Client: This site on a bacterial cytidine deaminase mixes greasy side chains with exposed backbone and charged groups. How does a minibinder cover the greasy parts without stranding polar atoms away from water?

The target sequence is MLSSDQKRELFEKAKSVLENSYAPYSGVHVASAVRDDRGRIFTGVNVENASFGLTICAERTAVTGAVAQGAKGIEAVLIMSSIGAIPPCGACRQFIAEFAEESTPVLLATQDGIESETTMGELFPMAFGLRQSKKGC

The starting binder is GFEKIAREIAEILREFVEKYLKGSFIYYELLIMLNHLEKLVEDYENIDYSEAQKETAEYLIVDLIYEILRTIYYYYYYYLR

Predicted complex (target, then binder):
Amino acid sequence: MLSSDQKRELFEKAKSVLENSYAPYSGVHVASAVRDDRGRIFTGVNVENASFGLTICAERTAVTGAVAQGAKGIEAVLIMSSIGAIPPCGACRQFIAEFAEESTPVLLATQDGIESETTMGELFPMAFGLRQSKKGC
Amino acid sequence: GFEKIAREIAEILREFVEKYLKGSFIYYELLIMLNHLEKLVEDYENIDYSEAQKETAEYLIVDLIYEILRTIYYYYYYYLR
Repeated sequence: MLSSDQKRELFEKAKSVLENSYAPYSGVHVASAVRDDRGRIFTGVNVENASFGLTICAERTAVTGAVAQGAKGIEAVLIMSSIGAIPPCGACRQFIAEFAEESTPVLLATQDGIESETTMGELFPMAFGLRQSKKGC
Repeated sequence: GFEKIAREIAEILREFVEKYLKGSFIYYELLIMLNHLEKLVEDYENIDYSEAQKETAEYLIVDLIYEILRTIYYYYYYYLR
């Protein structure tokens, strides 16, 4: 579904903010760019805290910014990491899934380029809800 | 003391993750947590903290060890069987 131009726009937007990542504890710098239901792009970076549980990931930062500006859905996500093309963590996937479809494209990148394309459904099946409520375990 | 035990736990956790979970979708989440834990332990070992700061640092270290273990357990239980 994403055109080459759309992929490049997400990539360049994430790249433009990566230097602002705050990761003094892990040393892993992450930026994200998301496209909302109106075609607008919002960015975010990870912001770490000494208390790990207070750390906010890049994609959550981007999605919250989009929602604060009236986004009703997230139609694409790019995640750029300094250590390789990494997928979102479980908490961030659950957070994004609130606003996205299983088919929503997810681009995994480094600052050098997009390395893979997948979907929300392929990255993280809704295992928590399905395994605890519908499958029994 | 505390710093020796915390260092040994961090080493065991990293060895386990590198040996058994490299290539899993949870691997990079665990690497970020392990890097963070090791930094907290390094700072605990090398910074002359006040007693109150030591207590806070110990809590943060223990809390993160717990989160790493919980993350591994959920992955094992639901994805590795």

Consultant: Each substitution can be judged against the baseline, meaning the best design so far. All structures and outcomes here are computed from modelled complexes, not measured.

Client: Take arginine in place of Glu67 and glutamate in place of Arg70, in the binder's third helix. Neither original residue steadily touches the target. Harmful or helpful?

Consultant: Helpful, in the prediction, so both enter the baseline. Arg67 grazes target Phe52 and Gly53, while Glu70 finds no steady partner. Such sparse contacts don't explain the gain.

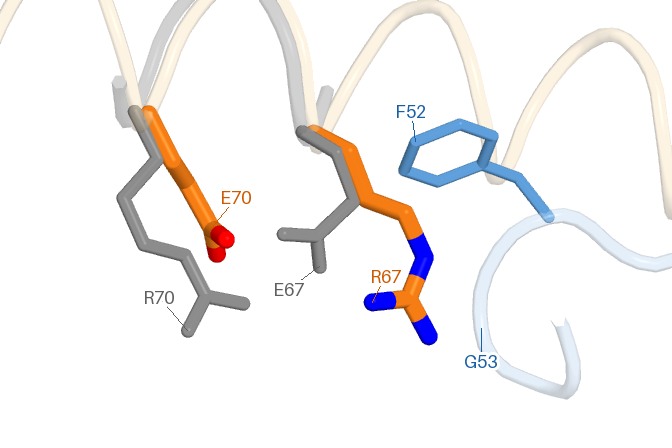
Arginine in place of Glu67 and glutamate in place of Arg70, with old side chains gray, new ones orange, and target Phe52 and Gly53 blue. Only one of the repeated predictions is pictured each time, with dashes for its possible hydrogen bonds; the description keeps to bonds found in a majority of the models.

Client: Does histidine in place of Phe25, with alanine in place of Glu29 and phenylalanine in place of Ile32, reduce predicted binding? Binder Phe25 grazes target Arg93, Glu29 meets target Cys89, and Ile32 meets target Val28.

Consultant: Yes, predicted binding falls sharply, and no reliable pose emerges. A ring at 32 may crowd the interface, but any of the three could be responsible.

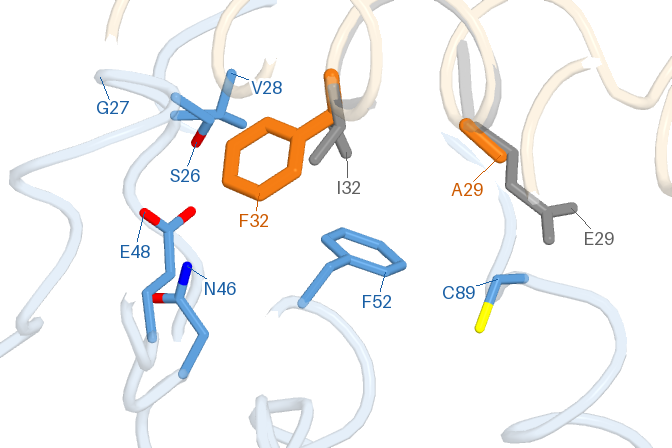
Phenylalanine at 32 and alanine at 29, overlaid on the baseline pose near target Val28, Phe52 and Cys89.

Client: I'm considering ordering aspartate in place of Glu29 with phenylalanine in place of Leu64. The originals rest against target Cys89 and Phe52, respectively. Better or worse?

Consultant: Far worse; expected binding drops, and the binder's placement becomes uncertain. Aspartate may be too short, or phenylalanine too bulky.

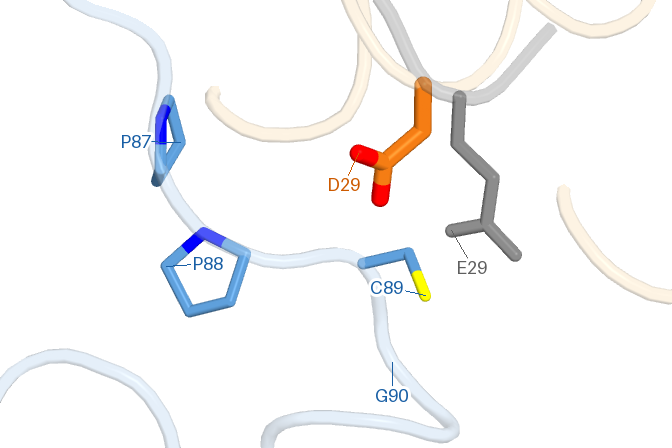
Aspartate in place of Glu29, near target Cys89 and Gly90.

Client: Gain, loss or no change from phenylalanine in place of Ile32 and isoleucine in place of His36? Ile32 touches target Val28; His36 lies against target Tyr25 and Phe52 and hydrogen-bonds to the backbone of Asn49 and Ala50.

Consultant: A large predicted loss, with no dependable pose. Isoleucine's side chain cannot make histidine's hydrogen bonds, though the ring at 32 is again a suspect.

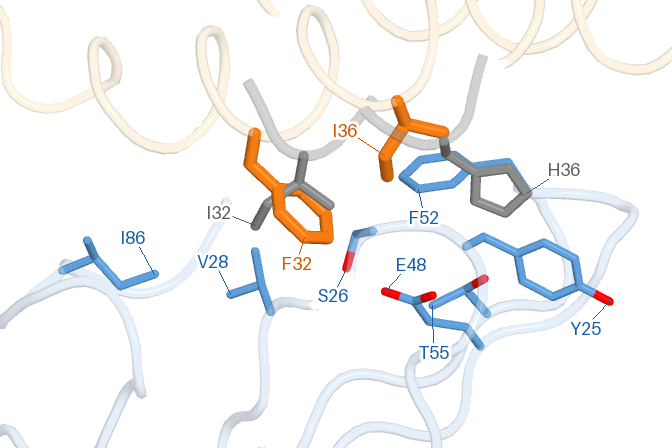
Isoleucine at 36 and phenylalanine at 32, near target Tyr25, Val28 and Phe52.

Client: Rank tyrosine in place of Leu31, plus asparagine in place of Leu60, against the baseline. Leu31 has no steady contact; Leu60 covers target Ala50 and Ser51.

Consultant: The variant is predicted to bind more strongly and becomes the baseline. The pose shifts: Tyr31 reaches target Ile83, Asn60 touches target Ser51, and binder His36 loses its bond to target Ala50. Added nonpolar contact may help, though neither substitution is isolated.

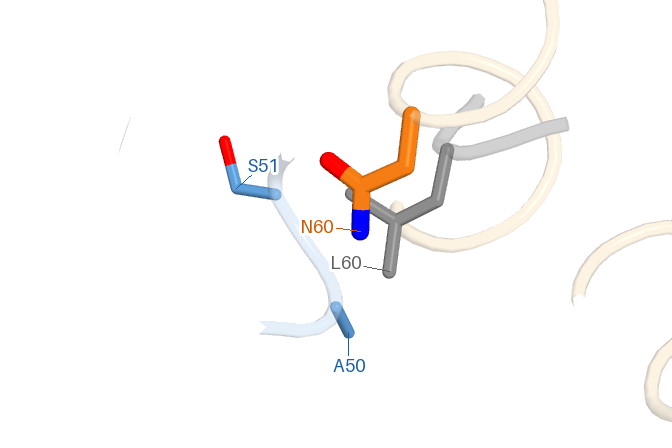
Asparagine in place of Leu60, beside target Ala50 and Ser51.

Client: Tell me whether aspartate in place of Asn35 and tyrosine in place of Arg67 leave expected binding better or worse. Asn35 hydrogen-bonds to the backbone of target Ser26; Arg67 leans on target Phe52.

Consultant: Much worse, as modelled. Asp35 still touches Ser26 but lacks the bond, while Tyr67 meets target Phe52 and Gly53. Exchanging a hydrogen-bond donor for a negative charge may be the cost.

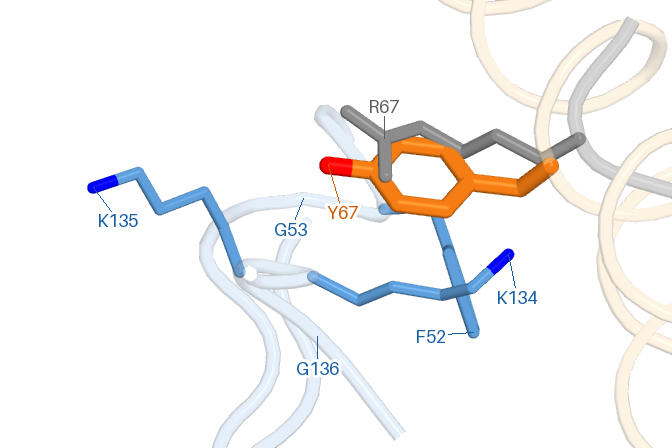
Tyrosine in place of Arg67, near target Phe52, Gly53 and Lys135.

Client: Consider tyrosine in place of Glu3, lysine in place of Gln53 and aspartate in place of Tyr74. None of these binder positions has a steady target contact. Harmful or helpful?

Consultant: Helpful, by the prediction, and all three are carried forward. Tyr3 and Lys53 remain without partners, but Asp74 touches target Phe128 and forms salt bridges with Arg131 and Lys135. Binder Phe25 and Ile26 also gain contact with Phe128, and Arg67 bonds to the backbone of target Lys135. Charge pairing plausibly secures this target helix, although the gain belongs to the trio.

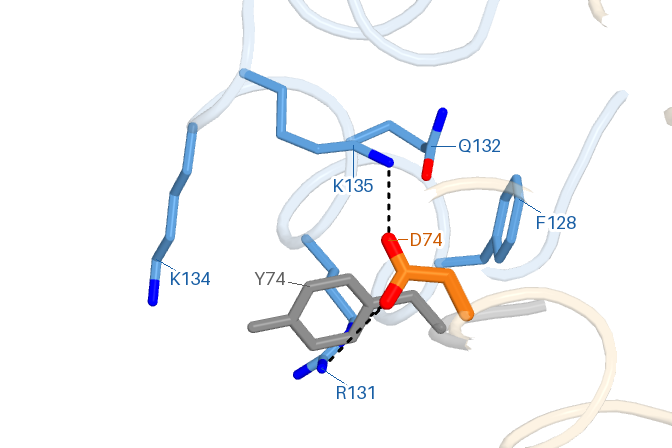
Aspartate in place of Tyr74, near target Phe128, Arg131 and Lys135.

Client: Does histidine in place of Glu29, with phenylalanine in place of Tyr75, reduce modelled binding? Glu29 touches target Cys89 and now hydrogen-bonds to Gln132; Tyr75 grazes target Phe128.

Consultant: No, predicted binding holds, and the baseline stays. His29 keeps the Cys89 contact and bonds to the backbone of target Pro87, while Phe75 settles against Phe128. One hydrogen bond may compensate for the other.

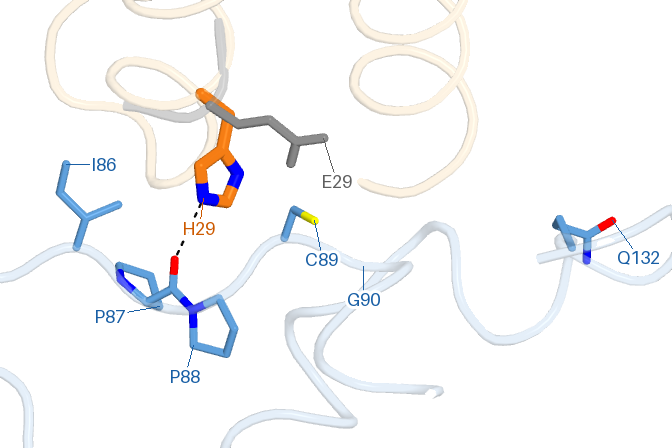
Histidine in place of Glu29, near target Pro87, Cys89 and Gln132.

Client: Suppose I order tyrosine in place of Leu40 with glutamate in place of Leu64. Leu40 touches target Tyr25 and Ala50, and Leu64 target Phe52. Better or worse?

Consultant: Far worse; computed binding drops. Both replacements keep those partners, but binder Phe25 trades target Phe124 and Phe128 for Arg93, and binder Ile26 loses Phe128. A carboxylate against Phe52 probably pays heavily for shedding water, though the larger tyrosine could contribute.

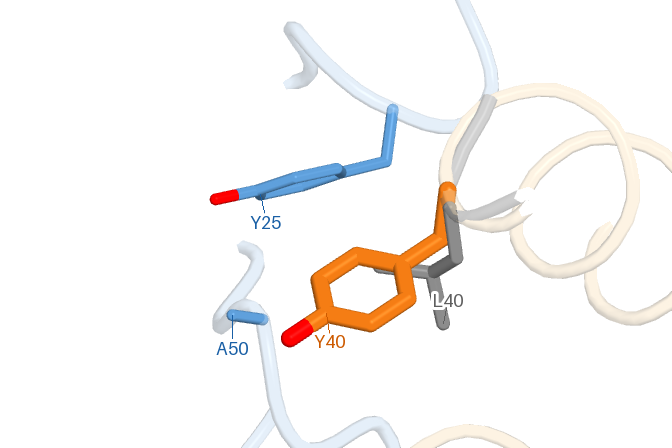
Tyrosine in place of Leu40, beside target Tyr25 and Ala50.

Client: Gain, loss or no change from alanine in place of Asn35, glutamine in place of Asp63 and proline in place of Tyr78? Asn35 bonds to target Ser26, Asp63 has no steady partner, and Tyr78 covers target Phe128 and Arg131.

Consultant: A predicted loss. Ala35 touches Ser26 without bonding, Gln63 gains nothing, and Pro78 only brushes Phe128. The missing bond may matter, and proline may distort the third helix.

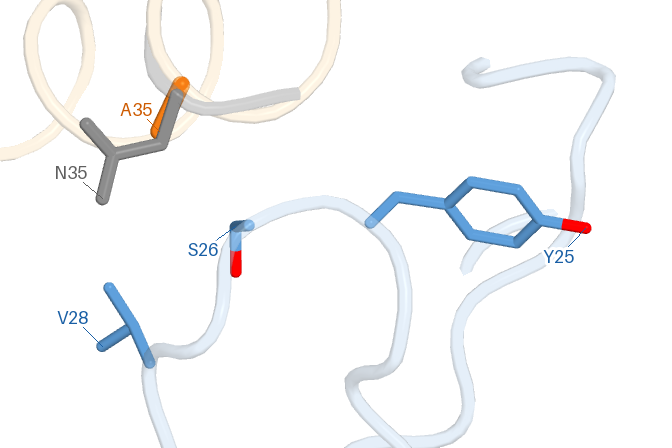
Alanine in place of Asn35, near target Tyr25 and Ser26.

Client: Which is predicted to bind more strongly, the baseline or leucine in place of Glu29 with serine in place of Asp63? Glu29 engages target Cys89 and Gln132; Asp63 makes no lasting contact.

Consultant: The baseline, by a wide predicted margin. The variant cannot be placed confidently. Since histidine is tolerated at 29, that position may need both reach and polarity.

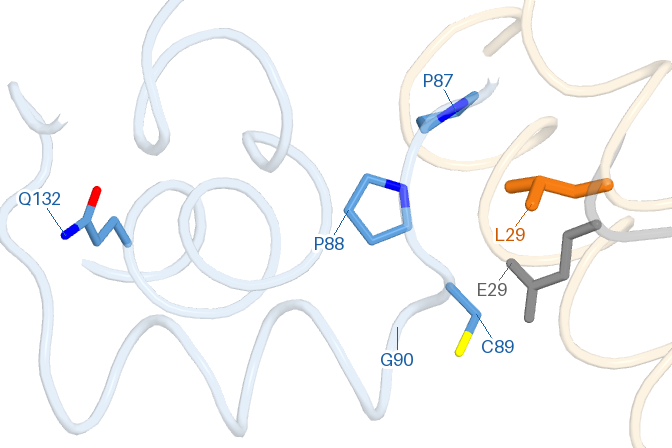
Leucine in place of Glu29, near target Cys89 and Gln132.

Client: Tell me how predicted binding fares with serine in place of Tyr31 and valine in place of Ile32. Both originals touch target Val28, and Tyr31 also meets target Ile83.

Consultant: Worse, in the model. Val32 keeps its contact, but Ser31 has none, and binder Tyr28 loses target Ile83. The smaller side chains probably leave this hydrophobic patch underfilled.

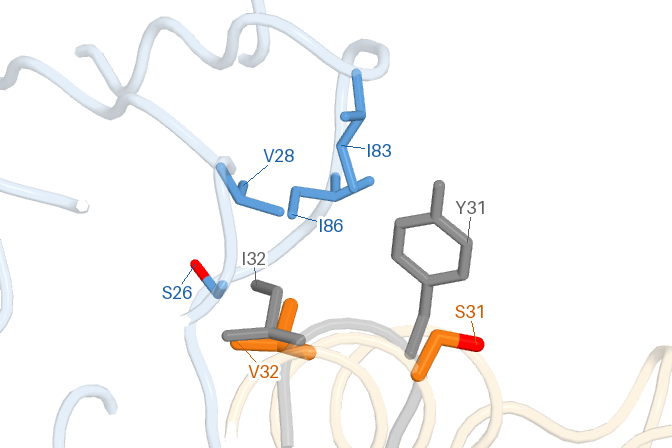
Valine at 32 and serine at 31, near target Val28 and Ile83.

Client: Take isoleucine in place of Asn35, serine in place of His36 and arginine in place of Thr71. The originals hydrogen-bond to target Ser26, Asn49 and Lys135, respectively. Harmful or helpful?

Consultant: Very harmful, in the prediction. All three bonds vanish. Ile35 still touches Ser26, Ser36 keeps target Tyr25 but loses Phe52, and Arg71 has no steady partner. Binder Phe25 and Ile26 also leave target Phe128. Losing several polar anchors together likely loosens the fit.

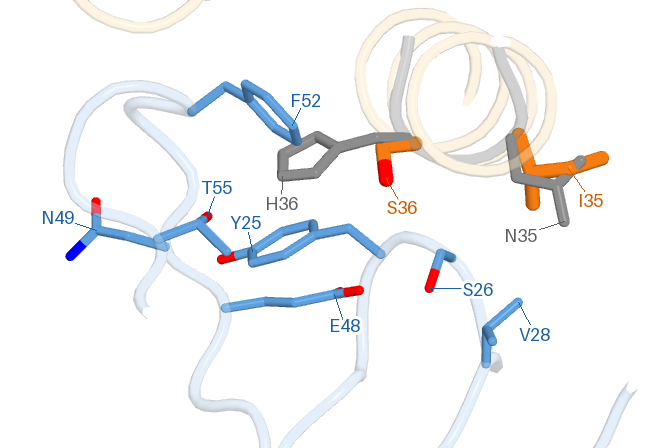
Serine at 36 and isoleucine at 35, near target Ser26, Asn49 and Phe52.

Client: Does methionine in place of Phe25, with tyrosine in place of Arg67 and arginine in place of Glu70, reduce expected binding? Binder Phe25 touches target Phe124 and Phe128, Arg67 engages target Phe52 and Lys135, and Glu70 meets that lysine too.

Consultant: Yes, modelled binding falls steeply. Tyr67 touches target Phe52 and Gly53 without the Lys135 bond, while Met25 and Arg70 lack steady contacts. Binder Ile26 and Asp74 lose Phe128 as well. Lost aromatic packing and repulsion near Lys135 are both plausible causes.

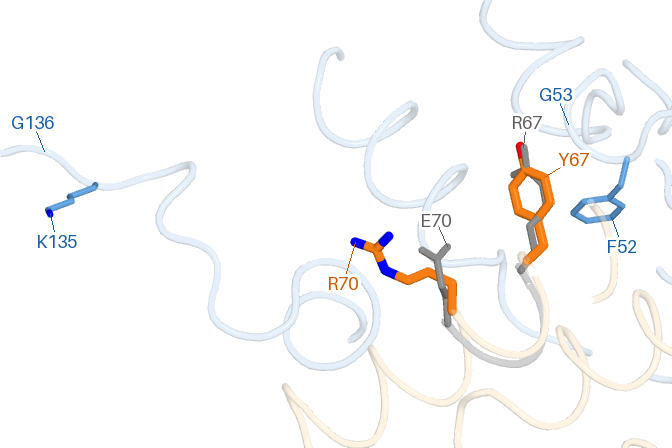
Tyrosine at 67 and arginine at 70, near target Phe52 and Lys135.

Client: I might order alanine in place of Tyr31, glutamate in place of His36 and phenylalanine in place of Tyr79. On the target, Tyr31 meets Val28 and Ile83; His36 meets Tyr25, Asn49 and Phe52; Tyr79 meets Pro125 and Phe128. Better or worse?

Consultant: Far worse; predicted binding drops, with no trustworthy pose. Removing the ring at 31 and putting an acid among aromatics at 36 seem likelier causes than the conservative change at 79.

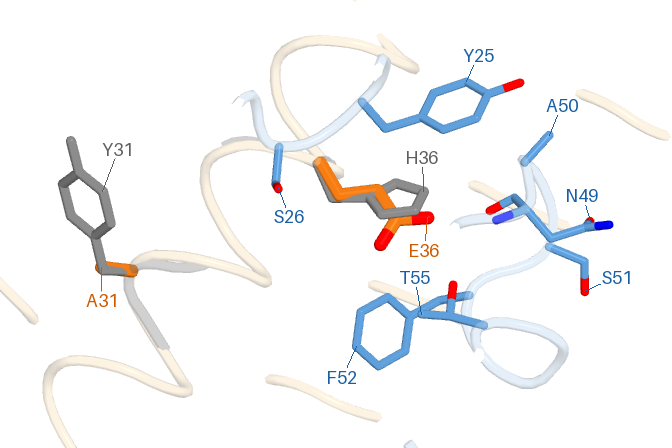
Glutamate at 36 and alanine at 31, overlaid on the baseline pose with target Tyr25, Asn49 and Phe52.

Client: Gain, loss or no change from lysine in place of Tyr28, glutamate in place of Asp74 and leucine in place of Tyr78? Binder Tyr28 covers target Ile83 and Ile86. The other two touch target Phe128 and Arg131, with Asp74 making its salt bridges.

Consultant: A computed loss. Lys28 keeps both isoleucines and adds a bond to the backbone of target Ala85, but Glu74 loses its contacts and Leu78 only skims target Ala127. Charge alone may not suffice at 74; length could matter too.

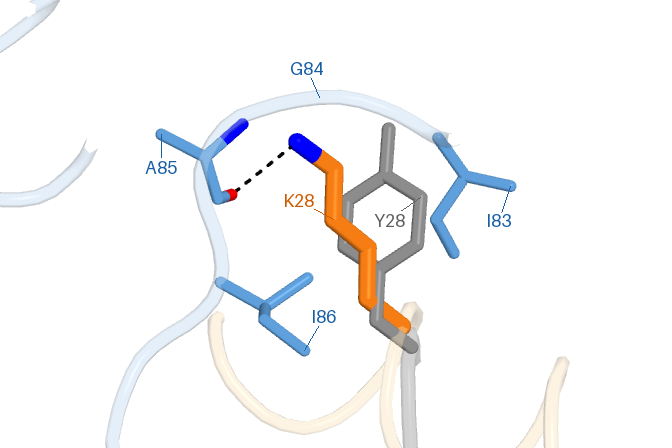
Lysine in place of Tyr28, near target Ile83, Ala85 and Ile86.

Client: Rank tryptophan in place of Tyr28, plus leucine in place of Asp74, against the baseline, where they meet the target's isoleucine pair and its Arg131 and Lys135, respectively.

Consultant: The baseline is expected to bind more strongly. Trp28 retains both isoleucines, but Leu74 has no steady contact, and binder Phe25 and Ile26 slip off target Phe128. The missing salt bridges are a reasonable explanation.

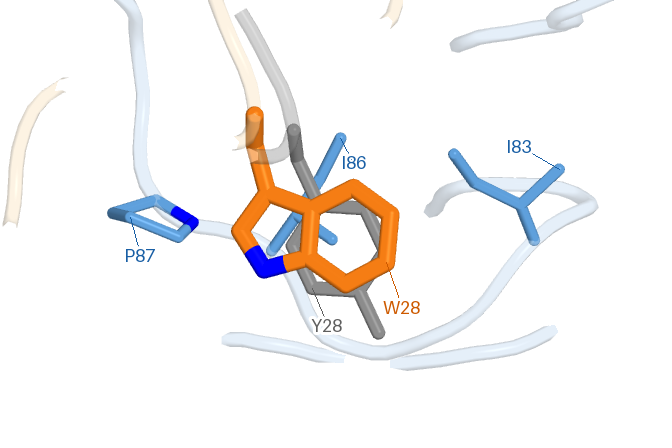
Tryptophan in place of Tyr28, near target Ile83 and Ile86.

Client: Tell me whether tryptophan in place of Asp74 and leucine in place of Tyr75 leave computed binding better or worse. Asp74 pairs with target Arg131 and Lys135; Tyr75 brushes target Phe128.

Consultant: Worse, by the prediction. Trp74 lies against both basic residues without salt bridges, Leu75 has no steady contact, and binder Arg67 loses its bond to Lys135. Bulk seems a poor replacement for charge pairing.

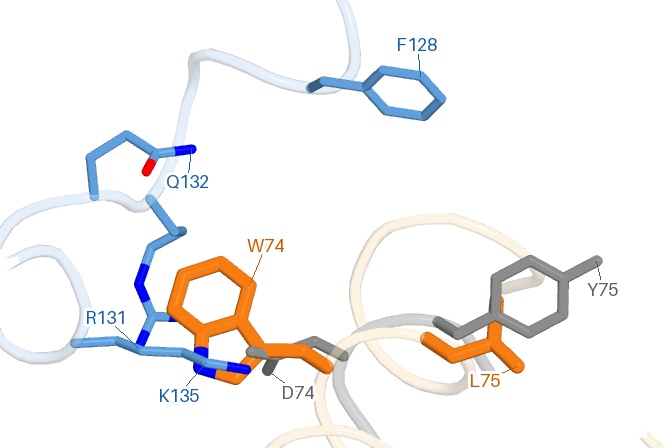
Tryptophan at 74 and leucine at 75, near target Phe128, Arg131 and Lys135.

Client: Which design comes out best overall?

Consultant: The one carrying Tyr3, Tyr31, Lys53, Asn60, Arg67, Glu70 and Asp74. It is predicted to bind far better than the start, with a confidently modelled interface.

Its sequence is GFYKIAREIAEILREFVEKYLKGSFIYYELYIMLNHLEKLVEDYENIDYSEAKKETAEYNIVDLIYRILETIYDYYYYYLR

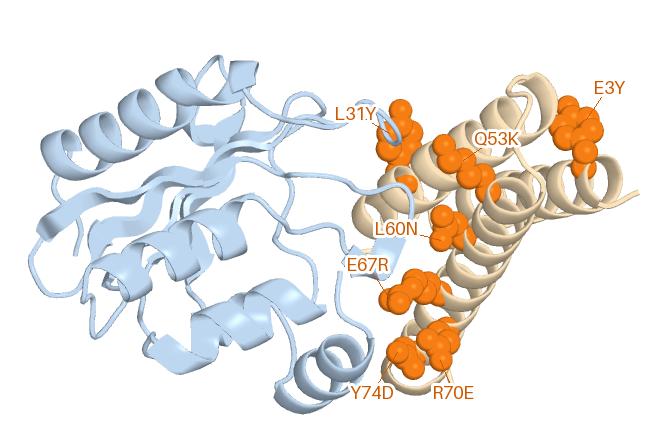
The final complex, with the target pale blue, the binder pale orange, and side chains that differ from the start as orange spheres.

Client: So what does this target want from a binder?

Consultant: Along the binder's second helix, the predictions favor substantial hydrophobic surfaces at 28, 31 and 32, covering target Val28, Ile83 and Ile86. Beside them belong polar side chains: glutamate or histidine at 29, asparagine at 35 for the backbone of target Ser26, and histidine at 36, which combines aromatic contact with a backbone hydrogen bond.

They also favor leucines at 40 and 64 against target Tyr25 and Phe52, and binder Phe25, Ile26, Tyr78 and Tyr79 around target Phe128. On the third helix, a short acid at 74 pairs with target Arg131 and Lys135, while binder Arg67, Glu70 and Thr71 also engage that lysine.

Because the substitutions come in groups, each preference is an inference. The predictions argue against a ring at 32, small residues at 31, short or nonpolar ones at 29, acids at 35, 36 or 64, and giving up Asp74 or the rings at 25 and 78.